A glutamate near the start of a helix, offering both a charged side chain and an accessible backbone, marks this site on the target, a Holliday junction DNA helicase RuvB C-terminal domain-containing protein from Hyphomicrobiales.

Target sequence: MDLIRLDRRYLLLIAETFLGGPVGIETIAAALSEPRDAIEDIVEPYLLQQGFIQRTARGRILTEKAWSHLGLAAPASTSIQKRTQLY

Starting 68-residue minibinder: ELEMIRKLIKAVLERVDEDDTEDLENGLYALHRNSQLKPKGSPVYQIADKGYKEYLKKKKAKEARKAQ

All structures and binding effects here are computed; none is measured. That glutamate, target Glu26, forms a salt bridge with binder Arg15. Each round makes swaps in the parent, the best binder so far.

## Round 1: Lys7Asn, Tyr29Arg, Lys62Ala

Binder Lys7 lies against target Ala31 and Ser33, near Arg9; the other two positions make no lasting contact. Could these swaps weaken the interaction?

Unlikely; they are predicted to strengthen it, and all are kept. Asn7 hydrogen-bonds to the target's Ala31 backbone. That bond and reduced charge repulsion may help, though no swap is tested alone.

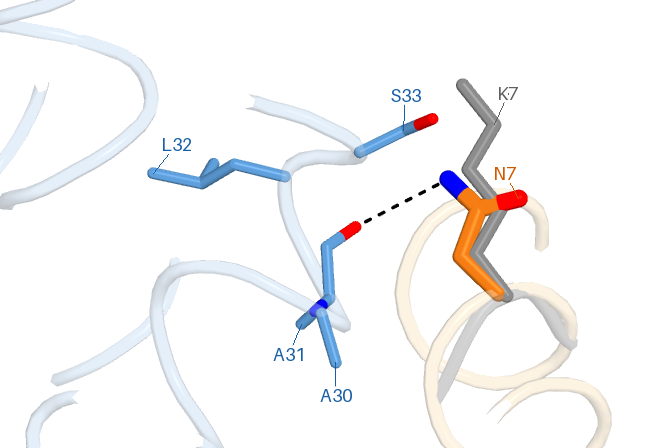
Lys7Asn, with the old side chain gray, the new one orange, and target Ala31 and Ser33 blue. In every panel, a dashed line is a polar contact in that particular model; some don't hold up in repeat predictions, and the text doesn't count them.

## Round 2: Leu8Tyr

Binder Leu8 rests on target Thr27 and Ala31. Would tyrosine be a step backward?

Yes, predicted binding worsens sharply, and no reliable pose emerges. The ring is probably too bulky for this spot.

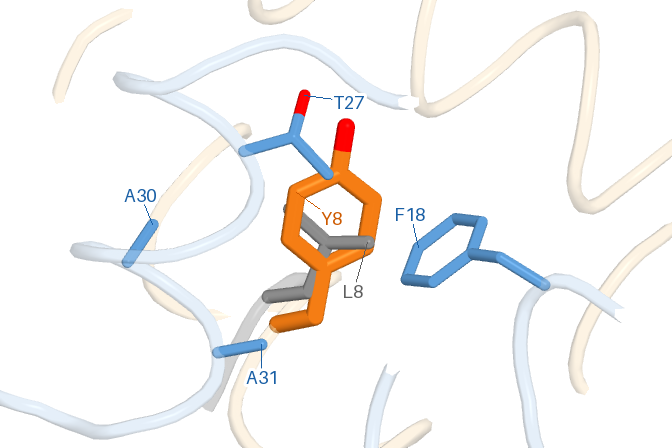
Leu8Tyr beside target Thr27 and Ala31.

## Round 3: Glu1Lys, Met4Arg

Binder Glu1 hydrogen-bonds to target Thr17 near Glu16, while binder Met4 touches target Leu13 and Ala31. Is it true that these swaps would impair recognition?

Not true; predicted recognition improves, and both carry forward. Arg4 still touches target Leu13 and adds a salt bridge to Glu16, while Lys1 has no steady partner. Together they plausibly replace repulsion with attraction.

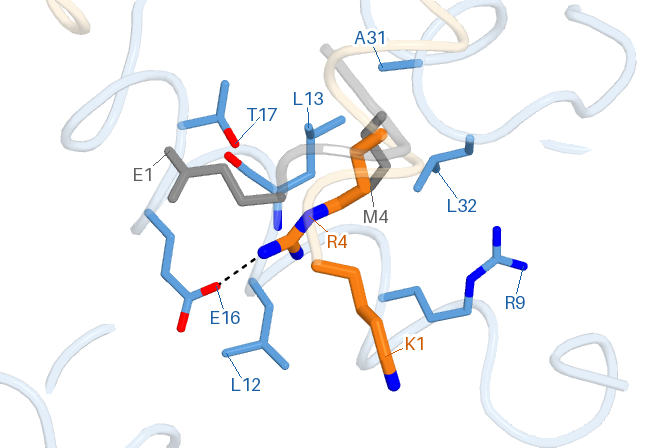
Met4Arg and Glu1Lys with target Leu13, Glu16 and Thr17.

## Round 4: Arg4Met, Leu8Phe, Arg33Gln

Binder Arg4 pairs with target Glu16, Leu8 meets target Thr27 and Ala31, and Arg33 lacks a steady contact. Could these swaps weaken the interaction?

Yes, the predicted loss is large. Met4 loses the salt bridge, Phe8 additionally reaches target Ala30, and binder Asn7 lets go of target Ala31. The ring may be displacing the binder's first helix.

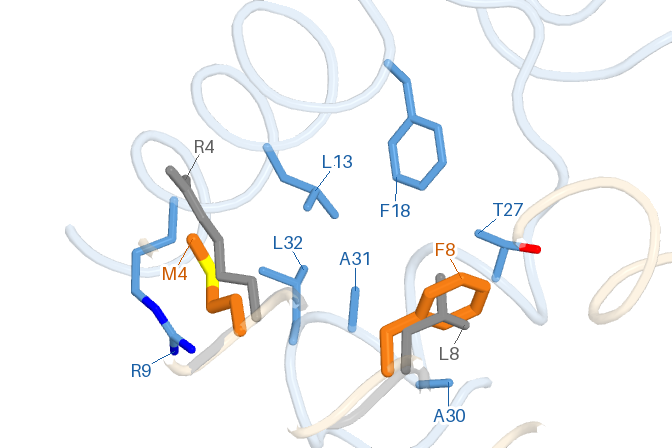
Arg4Met and Leu8Phe with target Leu13, Thr27, Ala30 and Ala31.

## Round 5: Leu24Asn, Asn34Met, Leu37Asp

Binder Leu24 leans on target Glu26, Asn34 hydrogen-bonds to the target's Thr17 backbone, and Leu37 grazes target Leu19. Would this trio be a step backward?

Yes, modelled binding is far worse, with no dependable placement. Losing nonpolar packing or the hydrogen bond could be responsible.

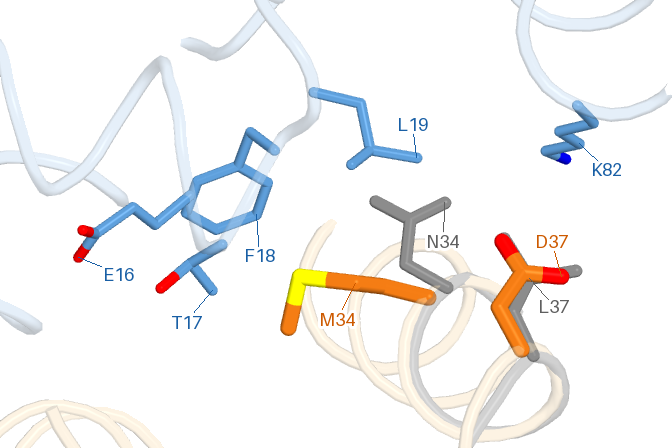
Asn34Met and Leu37Asp overlaid on the parent's pose, near target Thr17 and Leu19.

## Round 6: Asn7Trp, Leu37Tyr

Binder Asn7 bonds to the target's Ala31 backbone, and Leu37 brushes target Leu19. Two aromatics here would impair recognition: true?

True, predicted recognition suffers badly, and the pose is uncertain. Tryptophan probably cannot reproduce asparagine's close hydrogen bond, though the tyrosine may also contribute.

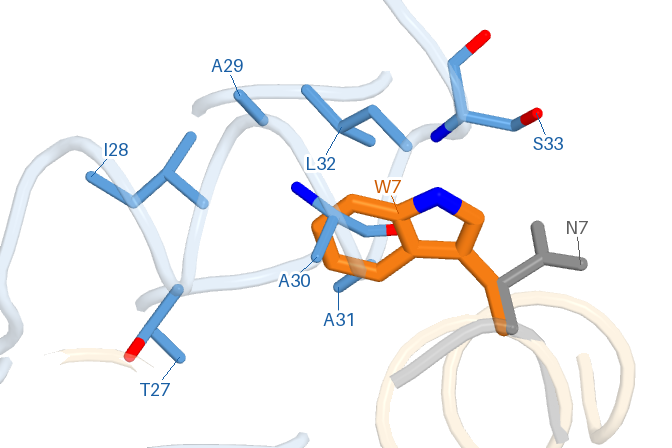
Asn7Trp overlaid on the parent's pose, near target Ala31 and Ser33.

## Round 7: Arg4Met, Asn34Tyr, Lys38Leu

Binder Arg4 bridges to target Glu16, Asn34 bonds to target Thr17, and Lys38 sits in a loop without steady contact. Could these swaps weaken the interaction?

Yes, it is predicted to weaken. Met4 touches target Leu13 and Ala31, and Tyr34 lies against target Glu16, Thr17 and Leu19. This packing apparently cannot replace the lost salt bridge and hydrogen bond.

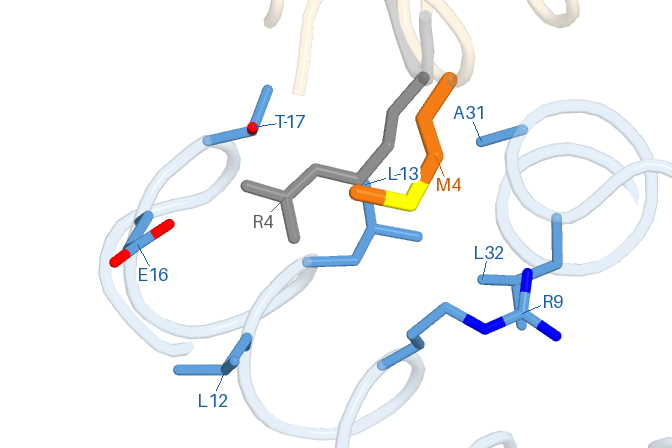
Arg4Met with target Leu13, Glu16 and Ala31.

## Round 8: Leu31Ser

Binder Leu31, on the second helix, only skims target Thr17 and Phe18. Would serine be a step backward?

Yes, computed binding falls steeply, leaving no trustworthy pose. Such light contacts do not explain this; leucine may support the binder's own fold.

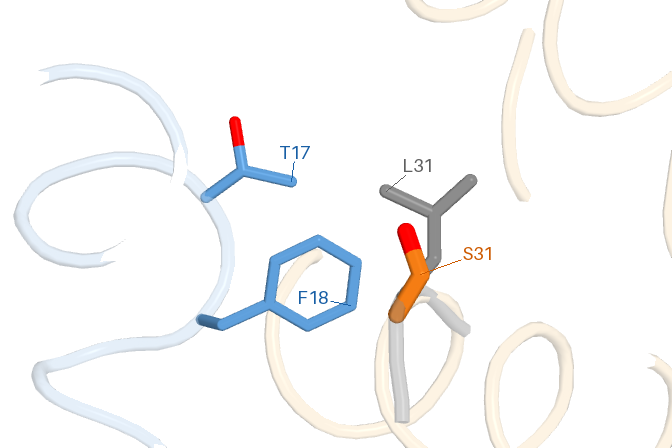
Leu31Ser overlaid on the parent's pose, near target Thr17 and Phe18.

## Round 9: Ala30Glu

Binder Ala30 sits against target Phe18. Is it true that glutamate would impair recognition?

Not true; predicted recognition stays about level, and the parent is retained. Glu30 still touches target Phe18, perhaps through its nonpolar stem.

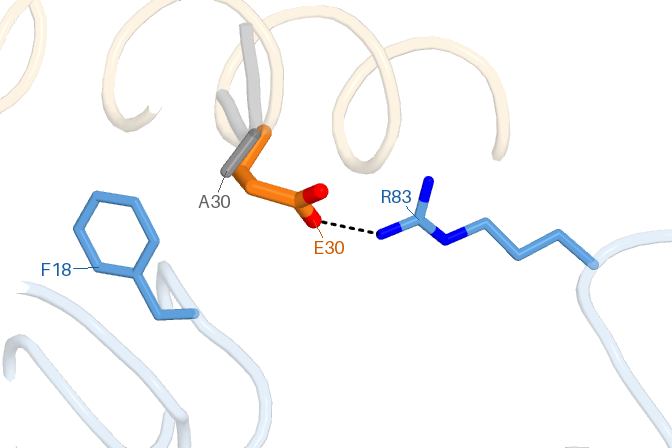
Ala30Glu with target Phe18 and Arg83.

## Round 10: Leu24Phe

Binder Leu24 rests against target Glu26. Could phenylalanine weaken the interaction?

Yes, it is expected to weaken greatly, and the binder cannot be placed reliably. Both side chains are hydrophobic, so size or shape probably matters.

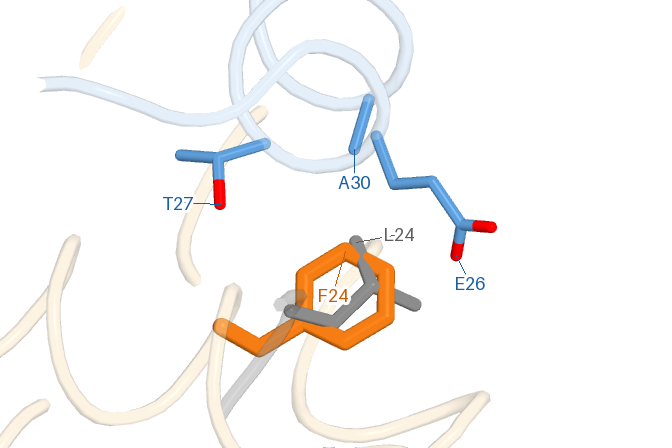
Leu24Phe with target Glu26, Thr27 and Ala30.

## Round 11: Asn7Gly, Leu8Tyr, Arg33Tyr

Binder Asn7 and Leu8 both meet target Ala31, while Arg33 has no regular partner. Would these swaps set the binder back?

Yes, predicted binding is much worse, with no settled pose. Leu8Tyr did this alone, and glycine may also loosen the helix.

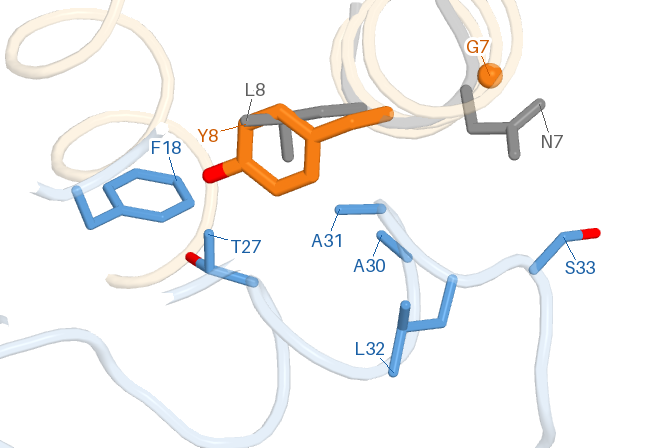
Leu8Tyr and Asn7Gly overlaid on the parent's pose, near target Thr27 and Ala31.

## Round 12: Lys1Ser

Lys1, at the binder's tip, makes no lasting target contact. Serine would impair recognition: true?

Not true; predicted recognition improves, and this becomes the parent. Ser1 has no steady partner either, so contacts leave the gain unexplained.

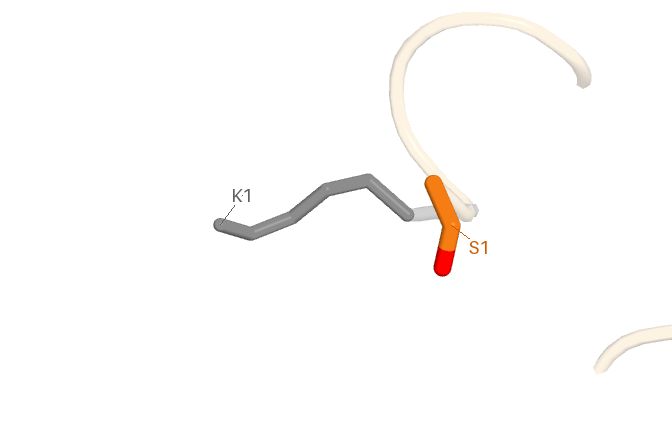
Lys1Ser, with no target residue close enough to draw.

## Round 13: Asp23Arg, Arg33Phe

Binder Asp23 hydrogen-bonds to the backbone of target Ile25, Glu26 and Thr27; binder Arg33 holds nothing steadily. Could these swaps weaken the interaction?

Yes, severely in the prediction, which finds no convincing pose. Aspartate suits the free backbone NH groups at a helix's start, and arginine likely cannot supply that cap, although its effect is not isolated.

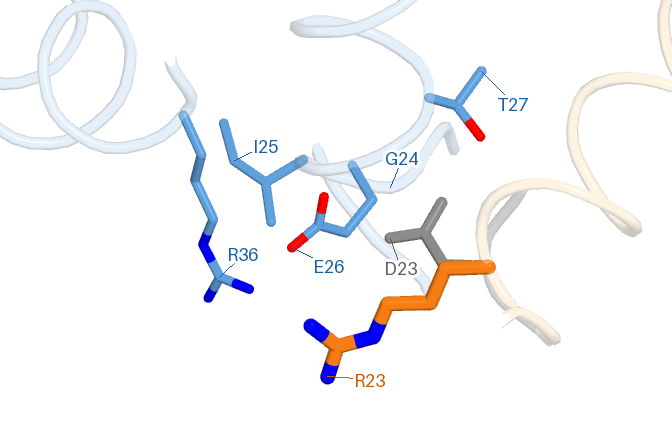
Asp23Arg overlaid on the parent's pose, near target Ile25, Glu26 and Thr27.

## Round 14: Leu24Ala, Ala30Thr, Leu31Lys

Binder Leu24 contacts target Glu26, while binder Ala30 and, faintly, Leu31 touch target Phe18. Would this set be a step backward?

Yes, modelled binding worsens greatly, and placement is unclear. Trimming one leucine and putting a charge in place of another may undermine packing.

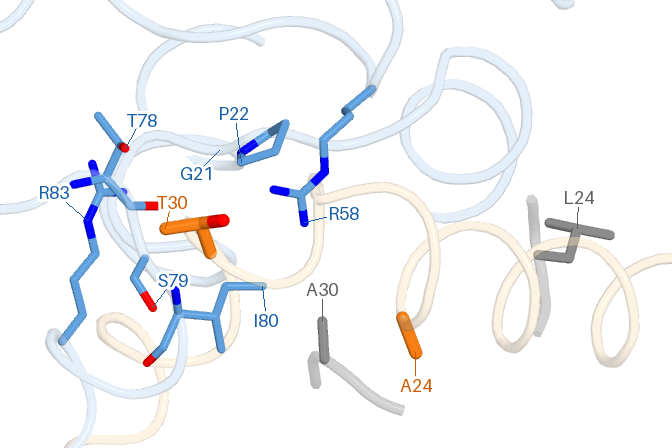
Leu24Ala and Ala30Thr overlaid on the parent's pose, with target Pro22, Ile80 and Arg83.

## Round 15: Leu8Lys, Leu31Phe, Arg33Val

Binder Leu8 covers target Thr27 and Ala31, Leu31 grazes target Thr17 and Phe18, and Arg33 has no stable contact. Would these swaps impair recognition?

Yes, predicted recognition is heavily impaired, without a credible pose. Burying lysine's charge is one possible cause.

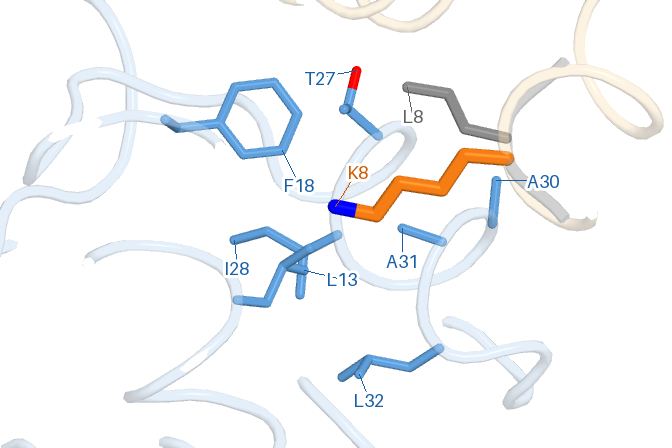
Leu8Lys overlaid on the parent's pose, near target Thr27 and Ala31.

## Round 16: Ala11Phe, Asn34Met, Leu37Ile

Binder Ala11 brushes target Ala30, Asn34 bonds to target Thr17, and Leu37 now rests on target Tyr87. Could these swaps weaken the interaction?

Yes, a large loss is predicted, and the pose is unresolved. Crowding by Phe11 or removal of Asn34's hydrogen bond could contribute.

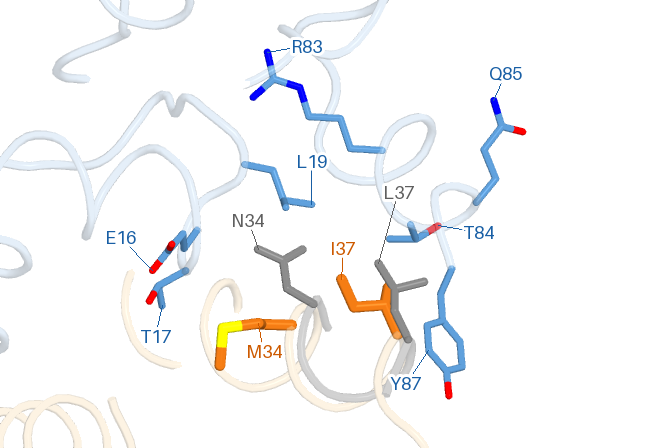
Asn34Met and Leu37Ile overlaid on the parent's pose, near target Thr17, Leu19 and Tyr87.

## Round 17: Gly27Asn, Leu31Asp

Binder Gly27 lightly touches target Phe18 and Thr27, and Leu31 skims target Thr17 and Phe18. Would this pair be a step backward?

Yes, computed binding is far worse, with no assured placement. Asparagine may lack room, and aspartate may disturb packing that leucine supports.

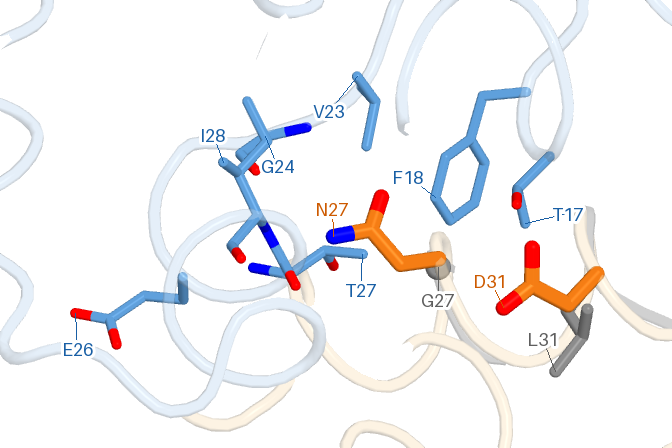
Gly27Asn and Leu31Asp overlaid on the parent's pose, near target Thr17, Phe18 and Thr27.

## What this target wants

The best design comes from round 12 and is predicted to bind far better than the start. It carries Glu1Ser, Met4Arg, Lys7Asn, Tyr29Arg and Lys62Ala.

Its sequence: SLERIRNLIKAVLERVDEDDTEDLENGLRALHRNSQLKPKGSPVYQIADKGYKEYLKKKKAAEARKAQ

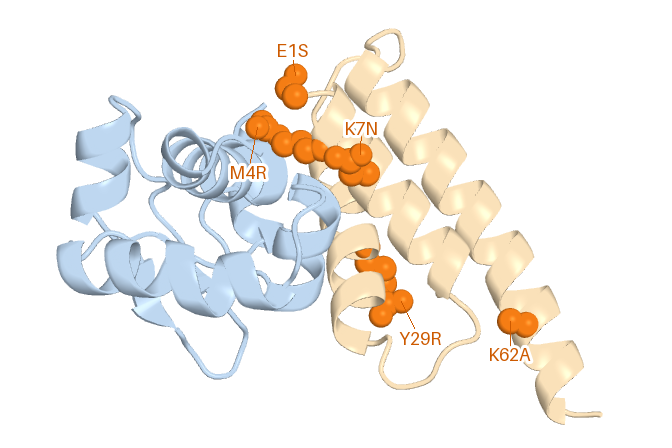
The final complex, target pale blue and binder pale orange, with side chains that differ from the start as orange spheres.

On the binder's first helix, the predictions favor Arg4 and Arg15 as positive partners for target Glu16 and Glu26, a compact polar Asn7 for the target's Ala31 backbone, and an aliphatic Leu8 against target Thr27 and Ala31.

On the second, they favor Asp23 capping the target helix, Leu24 against target Glu26, and Asn34 bonding to the target's Thr17 backbone. Binder Leu37 meets target Tyr87, though it, Asp23 and Asn34 are only changed alongside other residues. Binder position 30 accepts alanine or glutamate, and position 1 does better with serine than lysine.

The predictions argue against aromatics at binder positions 8 and 24, against trading polar bonds for packing alone, and against polar replacements for Leu31, however little it touches the target.